# Shaping a nanobody against a Novosphingobium thioredoxin

The target is a thiol-disulfide isomerase-like thioredoxin from Novosphingobium. The site consists mostly of loops, where a tryptophan lies between a glycine-rich stretch and a polar, charged patch.

Target sequence: MPSFTSLKSLVLCSLAGASALLIAGCDRQSDKQAQPQASEGAQQAGPAQAPAKSDKLDRSHKGEAMPTVSLVDNTGESLDLSSFKGKPLLINLWATWCAPCIAEMPTLAKLIAREPELGVTVLPISQDTGQADKVVEILRRRELEQIQPWIDEQGDLGFQYGGNLPVTVLFDAQGKEVWRYTGGNDWTSPEALKLIAEAK

Starting nanobody sequence: EVQLLESGGGEVQPGGSLRLSCAASGFTGDYYLESWYRQAPGKQREWVSEIRWDGEISYAESVKGRFTISRDNAKNTLYLQMSSLRAEDTAVYYCAKWVLKSDDIVKQHWGQGTLVTVKP

Co-folded model of the target and the binder:
């Protein structure tokens, strides 16, 4: 049973909400991106471990070619990722058991409905090797049937992009990476739409 | 920091059996999936078997009926019982575990691998 309880415990740390009392003790200057993961005891000690990369957005791979992989759907049909060249492509790596992936997927479905307006193809790709029936079932159960059940059967994309889920990667029309984003997001927000527009 | 350590590999004759273990440490939260993968010389890494947090188990077709995955929760250890071993099962075997890293990120961790050699 995944961890709702555990997560709720962590959220209960919110109770230290004492700081949520935010009266004066909490500093309202929220320009401090510097404390995303507040470290409690997590001691990264050393100056060499500055958490400079706590940012979810990573542009350091800009210009890398999209990988050569074929996706498979629940009927056994194959689709080469390279067939999407000619137009910007947003891929999203997810899995049926990945709660943060599922939480953001309605926003990807809304983005899919706007593909013609935005000039981008949006392609969620499951990492559920050998489990096409579960992919189809969760999409049906969550009313996300506009999402095609494409699967990275060999796990090549997950390995390529660092082993985190969810991960979202934007490619330009020439199949070159623009950025990658780790973690959940609202893909319909103005900030996300600005990021997606960078592929033009 | 999650660390995974495989053991139990070795040489075996065709038709023989081995039991692999993967001990996890540094685990502090929930996990979603534990898996075995293998990589034969000159080949890509391939999935072998997995067990989900709810106990659901799956196998690659090439090992169905010969391999059994199981877990000992008290020891935080994943097992792969391999029987009826064949030359094509020769590979380095890796365990992997998907663990919640933060509210909105799940991370896969890998072990270092243990070698299984099935003699010709």
């Amino acid at each position: 049973m995944p961890s709702f309880t555990s997560l709720k415990s962590l959220v209960l740390c919110s109770l230290a909400g004492a700081s949520a009392l935010l009266i004066a003790g909490c500093d309202r200057q929220s320009d401090k991106q510097a404390q995303p993961q507040a470290s409690e005891g997590a001691q990264q000690a050393g100056p060499a471990q500055a958490p400079a990369k706590s940012d979810k957005l990573d542009r350091s791979h800009k210009g890398e070619a999209m990988p050569t992989v074929s996706l498979v759907d629940n009927t056994g049909e194959s689709l080469d990722l390279s067939s999407f060249k000619g137009k910007p492509l947003l891929i999203n790596l997810w899995a049926t058991w990945c709660a943060p992936c599922i939480a953001e997927m309605p926003t990807l479905a809304k983005l899919i409905a706007r593909e013609p307006e935005l000039g981008v193809t949006v392609l969620p790709i499951s990492q559920d090797t050998g489990q096409a029936d579960k992919v189809v079932e969760i999409l049906r159960r969550r009313e996300l049937e506009q999402i095609q059940p494409w699967i990275d059967e060999q796990g090549d994309l997950g390995f390529q992009y660092g082993g985190n889920l969810p991960v979202t990667v934007l490619f330009d029309a020439q199949g070159k990476e623009v950025w990658r984003y780790t973690g959940g997001n609202d893909w319909t927000s103005p900030e996300a739409l600005k990021l997606i527009a960078e592929a033009k | 920091e999650v660390q995974l350590l495989e053991s139990g590999g070795g040489e075996v004759q065709p038709g023989g059996s081995l039991r692999l273990s993967c001990a996890a440490s540094g685990f502090t939260g929930d996990y979603y999936l534990e898996s075995w993968y293998r990589q034969a010389p000159g080949k890509q890494r391939e999935w072998v078997s997995e067990i989900r947090w709810d106990g659901e188990i799956s196998y690659a077709e090439s090992v169905k009926g010969r391999f059994t995955i199981s877990r000992d929760n008290a020891k935080n250890t994943l097992y792969l019982q391999m029987s009826s071993l064949r030359a094509e099962d020769t590979a380095v075997y890796y365990c992997a575990k998907w663990v919640l890293k933060s509210d909105d990120i799940v991370k896969q961790h890998w072990g270092q691998g243990t070698l299984v050699t099935v003699k010709p």

All structures and changes in binding here come from computation, not measurement. Residues are numbered sequentially along each chain and belong to the nanobody unless assigned to the target. Each variant is built from, and compared with, the best design so far, called the incumbent.

## The CDR3 loop

The first variant is Ile105→Ser/Lys107→Tyr, in the third binding loop, CDR3. Ile105 rests against target Asn164, Thr182 and Gly183, while Lys107 hydrogen-bonds to the backbone of target Gly162. The result is a large predicted loss, with no reliable placement on the target. Serine may offer too little nonpolar surface, though either swap could be responsible.

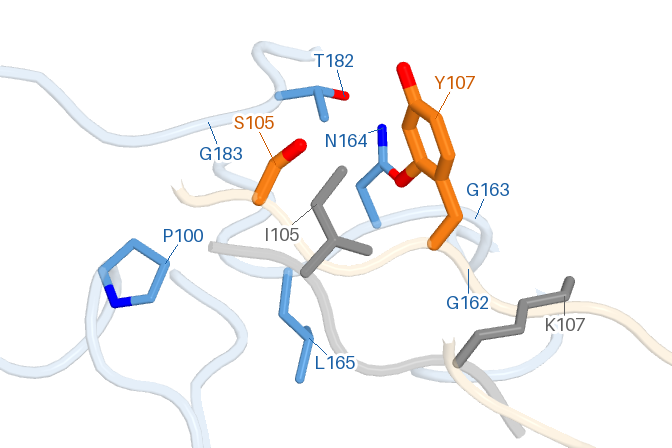
Ile105→Ser/Lys107→Tyr near target Gly162, Asn164 and Thr182, with old side chains gray, new ones orange and target residues blue. Throughout, dashed lines are the polar contacts of just the one model drawn; the text follows the consensus of the predictions, so the two can differ.

Ile105→Trp/Lys107→Ser alters the same contacts, with the aromatic ring now at 105. It ranks far worse and also lacks a dependable pose. Tryptophan may be too bulky, or the removal of Lys107 may hurt both variants.

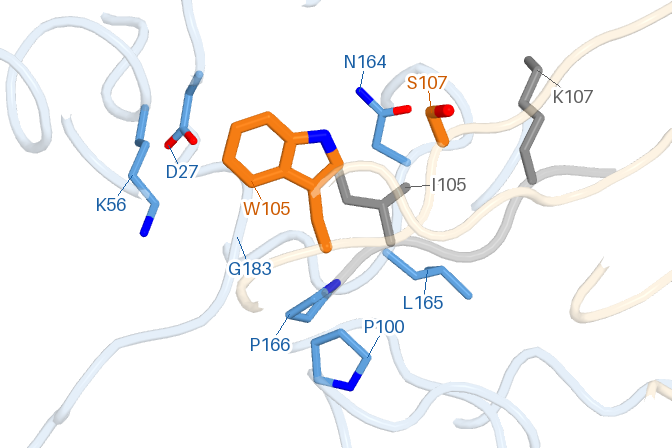
Ile105→Trp/Lys107→Ser beside target Asn164, Leu165 and Gly183.

In Asp30→Lys/Trp98→Ser, the aspartate has no lasting target contact, whereas Trp98 lies against the target's Trp97, Gly163, Asn164 and Leu165. The variant comes out far behind in the prediction. Its placement is uncertain, but losing the broad indole surface is the likelier cause.

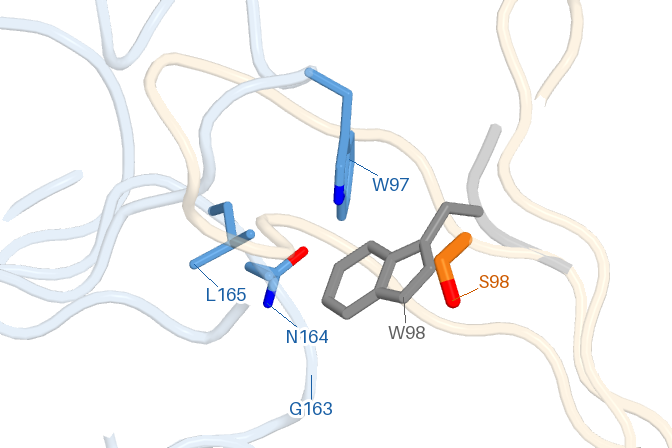
Trp98→Ser laid onto the incumbent's pose, with target Trp97, Gly163, Asn164 and Leu165.

Leu100→Trp/Asp103→Phe puts aromatic rings at positions without steady target contacts. It ranks lower and yields no trustworthy pose, so contacts cannot explain the loss. The starting design remains the incumbent.

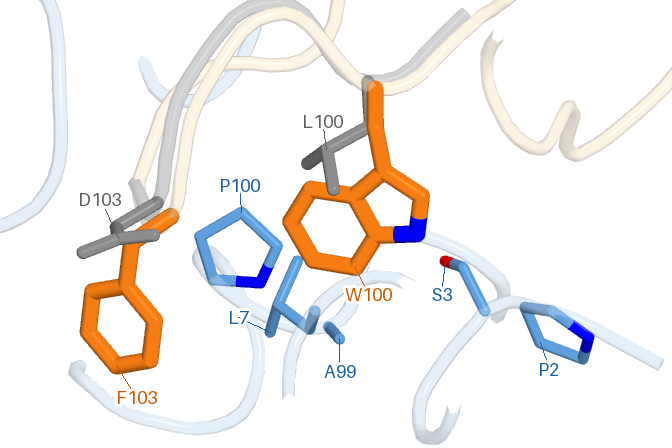
Leu100→Trp/Asp103→Phe laid onto the incumbent's pose, near target Ala99 and Pro100.

## Around the target's tryptophan and polar patch

Leu33→Thr/Ile105→Val shortens a CDR1 residue touching target Trp97 and the CDR3 residue touching target Asn164, Thr182 and Gly183. This variant ranks better and becomes the incumbent. Thr33 still meets the tryptophan, and Val105 gives up only the glycine contact. The pose shifts, bringing framework Arg45 against target Phe159 and letting Trp47 hydrogen-bond to target Thr129. Smaller side chains may allow the nanobody to settle differently.

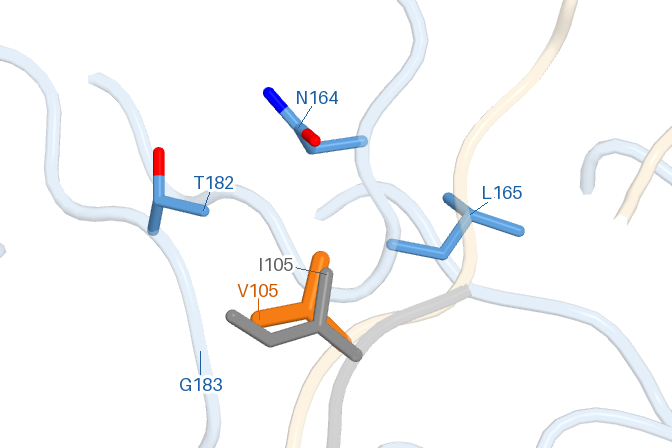
Ile105→Val by target Asn164, Thr182 and Gly183, with the old binder laid onto the new pose.

Next comes Thr33→Pro/Glu56→Asp. Thr33 touches target Trp97, and Glu56 in CDR2 forms a salt bridge with target Lys134. The predicted gain is large, and both swaps carry forward. Pro33 keeps the ring contact, while Asp56 both pairs with the lysine and lies against it. Arg52 gains a hydrogen bond to target Thr96 and a salt bridge to target Asp128. Proline may stiffen CDR1, and the shorter acid may draw CDR2 closer, but their contributions cannot be separated.

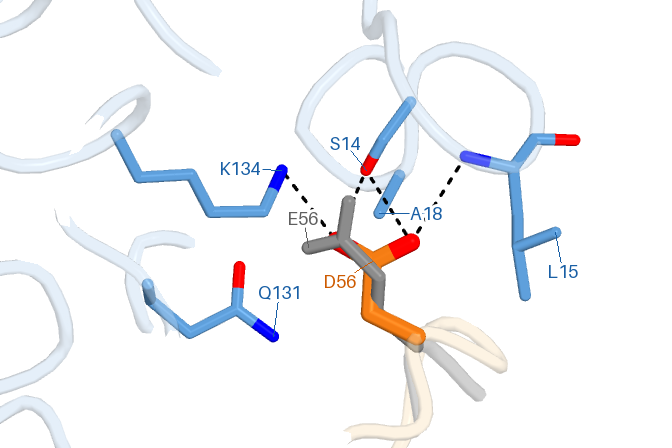
Glu56→Asp by target Gln131 and Lys134, with the old binder laid onto the new pose.

Tyr32→Leu/Arg52→Tyr/Ile57→Thr replaces that arginine, which also sits near the like charge of target Lys134. Tyr32 contacts target Trp97, and Ile57 grazes target Gln131. The ranking is essentially unchanged, so the incumbent stays. In a shifted pose, Tyr52 meets target Trp97, Gln131 and Lys134 and hydrogen-bonds to target Asp128, while Leu32 and Thr57 keep their predecessors' contacts. Gains and losses may cancel.

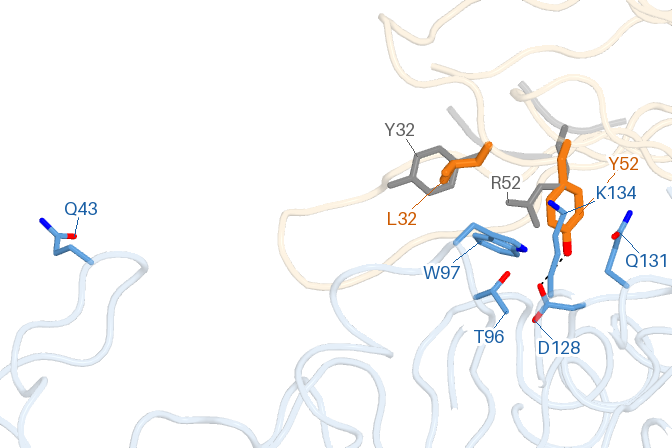
Tyr32→Leu/Arg52→Tyr among target Trp97, Asp128, Gln131 and Lys134.

Arg52→Ser/Lys107→Leu removes the same arginine, along with the lysine bonded to target Gly162. It is predicted to bind worse. Ser52 only brushes target Gln131, and Leu107 lies against target Gly163 and Asn164. The new packing probably fails to repay the lost polar bonds.

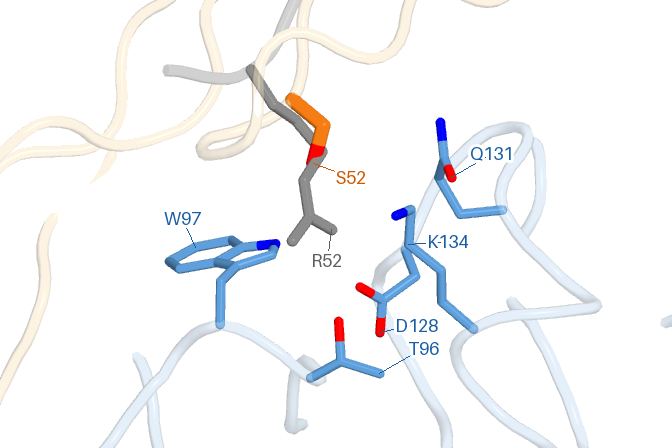
Arg52→Ser facing target Thr96, Asp128, Gln131 and Lys134.

With Glu50→Ser/Val105→Tyr, the contacts at stake are a hydrogen bond from Glu50 to target Thr129 and the fit of Val105 against target Asn164 and Thr182. The variant ranks lower. Tyr105 keeps those neighbors, but Ser50 scarcely reaches its threonine, and Arg52 loses its bonds to target Thr96 and Asp128. A loosened polar network is a plausible cause.

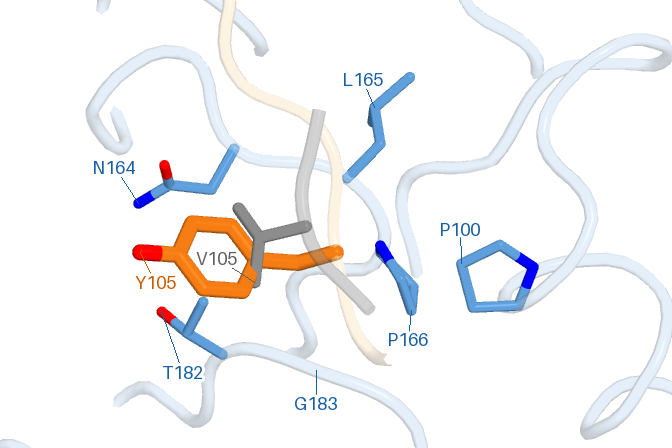
Val105→Tyr beside target Asn164, Thr182 and Gly183.

Arg52→Tyr/Ile57→Thr/Gln108→Leu revisits the CDR2 pair facing target Asp128 and Gln131, and changes a residue whose backbone bonds to that of target Gly163. It comes out ahead in the prediction and becomes the incumbent. Tyr52 again spans target Trp97, Gln131 and Lys134 while bonding to target Asp128. The Thr57 backbone bonds to target Gln131, Leu108 preserves the glycine pairing, and Trp47 moves toward target Gly155 and Asp156. Since the same CDR2 swaps only break even alongside Leu32 and Gln108, keeping Tyr32, adding Leu108 or both probably matter.

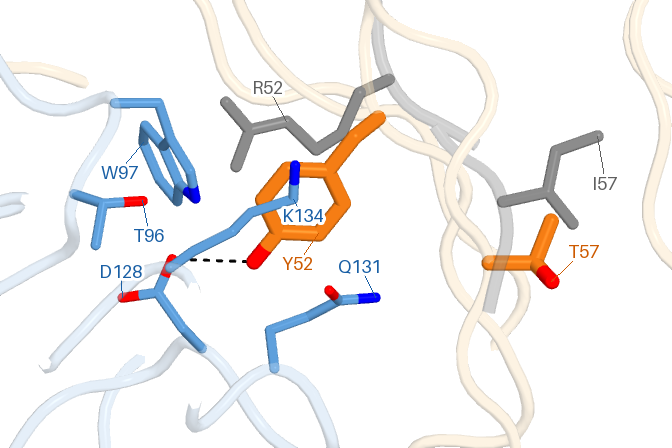
Arg52→Tyr/Ile57→Thr among target Trp97, Asp128, Gln131 and Lys134.

## The flanks of CDR2 and CDR3

In Ser58→Gly/Leu108→Tyr, the serine bonds to the backbone of target Thr129 and touches target Gly130, while the leucine sits on target Gly163. A large predicted loss follows. The pose shifts and Tyr108 reaches target Phe159, but the serine's bond disappears, as does the Trp47 backbone bond to target Asp156. Added aromatic contact apparently cannot make up for them.

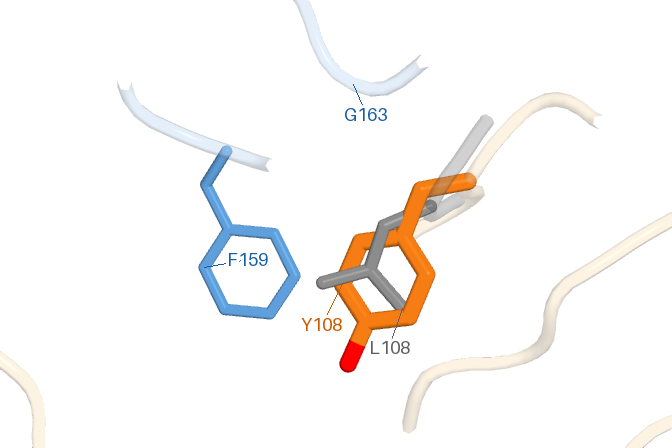
Leu108→Tyr by target Phe159 and Gly163, with the old binder laid onto the new pose.

Asp54→Pro/Leu100→Phe replaces an acid paired with target Lys134 and a leucine with no steady partner. The variant ranks far lower. Neither new residue holds a target contact, and Tyr52 loses its grip on target Asp128 and Lys134. The missing charge, or proline's constraint on the backbone, may unsettle CDR2.

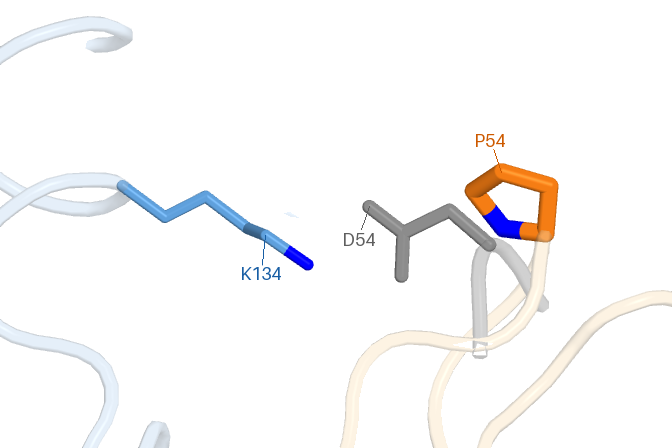
Asp54→Pro opposite target Lys134.

Pro33→Glu/Asp104→Thr changes the proline against target Trp97 and an aspartate that forms a salt bridge with target Lys56 and a hydrogen bond to the backbone of target Gly184. It is predicted to bind far worse. Glu33 still meets the tryptophan in a shifted pose, but Thr104 makes only glancing contacts. Losing the acid's anchorage is a likely cost, and putting charge beside the ring may be another.

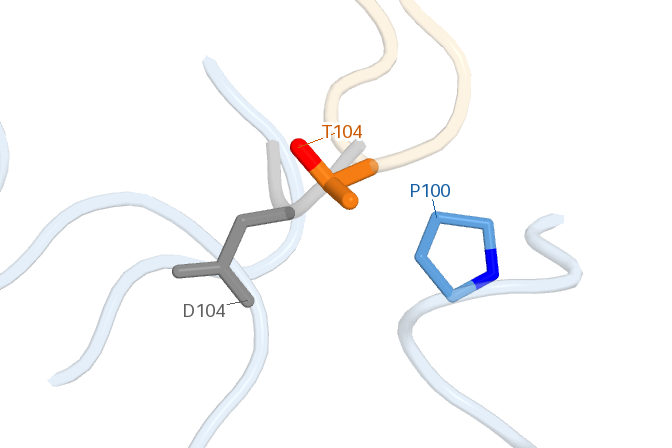
Asp104→Thr near target Pro100, with the old binder laid onto the new pose.

## The central contacts and their neighbors

Tyr52→Trp/Asp103→Ser/Val106→Tyr involves the tyrosine bonded to target Asp128 and an aspartate that skims target Pro100. Val106 nestles against target Trp97 and Pro100 and pairs backbones with target Leu165. The variant ranks worse. Ser103 changes little and Tyr106 adds contact with target Cys98, but Trp52 lacks the tyrosine's hydrogen bond and its contact with target Trp97. The larger side chains may fit less precisely.

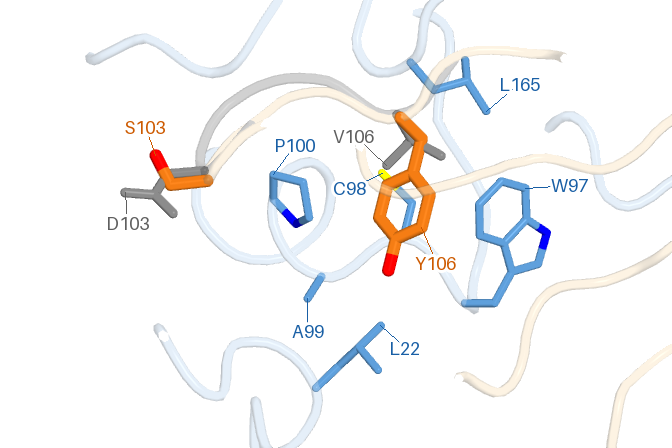
Asp103→Ser/Val106→Tyr by target Trp97, Cys98 and Pro100, with the old binder laid onto the new pose.

Tyr32→Leu/Lys101→Glu/Leu108→Gln alters, respectively, a contact with target Trp97, a position without a steady partner and a contact with target Gly163. It comes out behind in the prediction. The swapped positions keep their contacts, although Trp47 loses its bond to target Asp156. Local contacts explain little, but the result again suggests value in Tyr32, Leu108 or both.

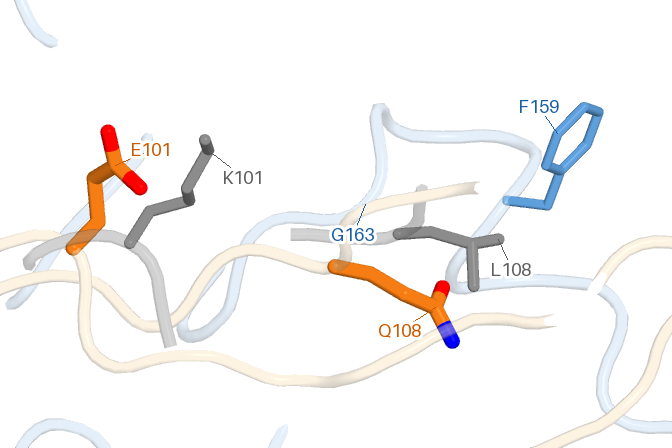
Lys101→Glu/Leu108→Gln with target Phe159 and Gly163.

Asp54→Leu/Asp104→Glu/Val106→Leu changes the acids paired with target Lys134 and Lys56, plus the valine against target Trp97 and Pro100. The predicted loss is large. Glu104 retains its salt bridge and Leu106 its backbone pairing, whereas Leu54 has no steady partner. Tyr52 again lets go of target Asp128 and Lys134, a repeated pattern suggesting that Asp54 helps organize this patch.

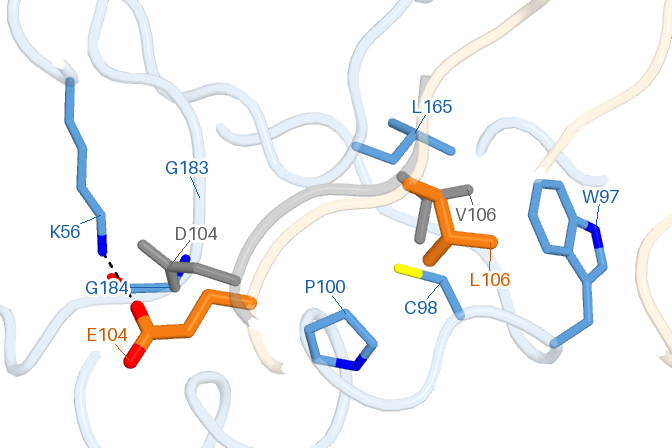
Asp104→Glu/Val106→Leu by target Lys56, Trp97 and Gly184, with the old binder laid onto the new pose.

In Glu50→Arg/Asp104→Gln/Leu108→Trp, Glu50 lightly touches target Gln127, Asp104 holds target Lys56 and Gly184, and Leu108 meets target Gly163. The variant ranks far worse. Arg50 bonds to the backbone of target Gln127 and Trp108 spreads onto target Gly158 and Phe159, but neutral Gln104 forms no salt bridge. That loss, together with disturbed contacts at Trp47 and Thr57, probably outweighs the additions.

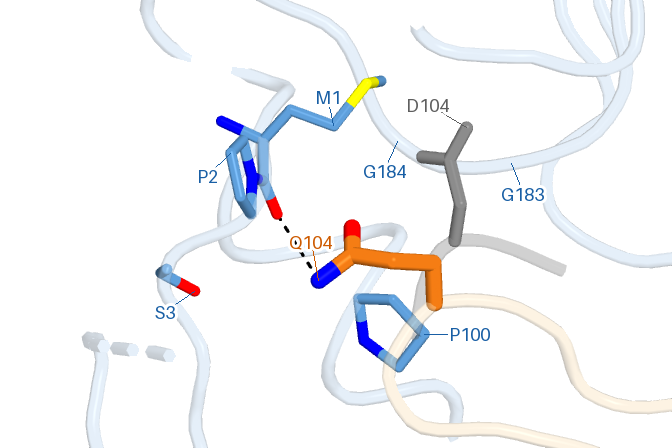
Asp104→Gln by target Pro100, Gly183 and Gly184, with the old binder laid onto the new pose.

Pro33→Leu/Tyr52→Arg/Thr57→Ile restores starting residues at positions whose partners include target Trp97, Asp128 and Gln131, respectively. It comes out far behind in the prediction. The pose shifts, with Leu33 still on the tryptophan and Ile57 disengaged. Arg52 bonds to target Thr96 but sits near target Lys134, which loses its salt bridge with Asp54. Charge repulsion may contribute, although earlier incumbents accommodate arginine here.

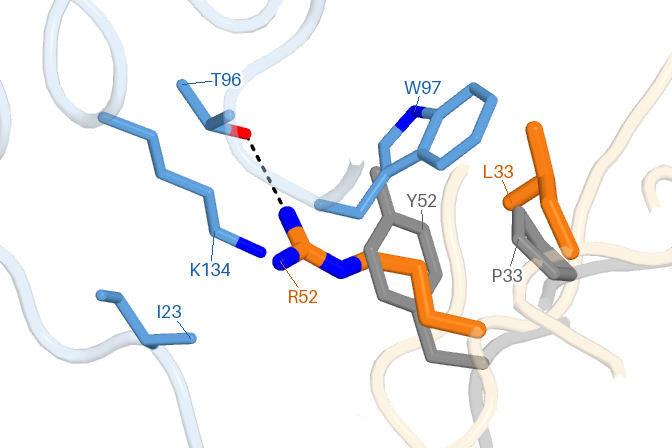
Pro33→Leu/Tyr52→Arg by target Thr96, Trp97 and Lys134, with the old binder laid onto the new pose.

## The whole interface

The best design overall carries Leu33→Pro/Arg52→Tyr/Glu56→Asp/Ile57→Thr/Ile105→Val/Gln108→Leu. It ranks far higher than the start, and its interface is predicted with confidence.

Final sequence: EVQLLESGGGEVQPGGSLRLSCAASGFTGDYYPESWYRQAPGKQREWVSEIYWDGDTSYAESVKGRFTISRDNAKNTLYLQMSSLRAEDTAVYYCAKWVLKSDDVVKLHWGQGTLVTVKP

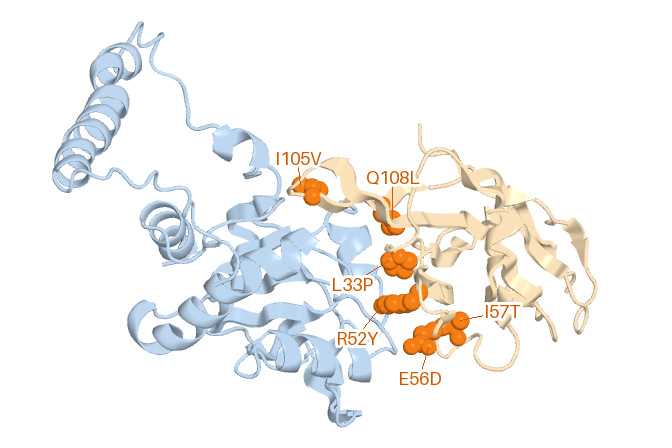
The final complex, with the target pale blue, the binder pale orange and side chains that differ from the start as orange spheres.

The predictions favor surrounding the target's Trp97 with aromatic and compact nonpolar side chains: Tyr32, Pro33, Tyr52, Trp98 and Val106. Backbone bonds from Val106 and Leu108 fasten CDR3 to target Leu165 and Gly163, with a small branched residue at 105. Framework Tyr37, Arg45 and Trp110 cover target Phe159.

Around this center, they favor short acids: Asp54 and Asp56 for target Lys134, and Asp104 for target Lys56. Hydroxyl-bearing Tyr52 and Ser58 suit the target's polar loop, and the backbones of Trp47 and Thr57 add hydrogen bonds.

Because the swaps come in groups, these preferences remain inferences. The predictions weigh against removing Trp98, Ser58 or the anchoring acids, and against large aromatics at 105, 106 or 108, since every variant carrying one ranks below its incumbent, even when the ring gains contacts.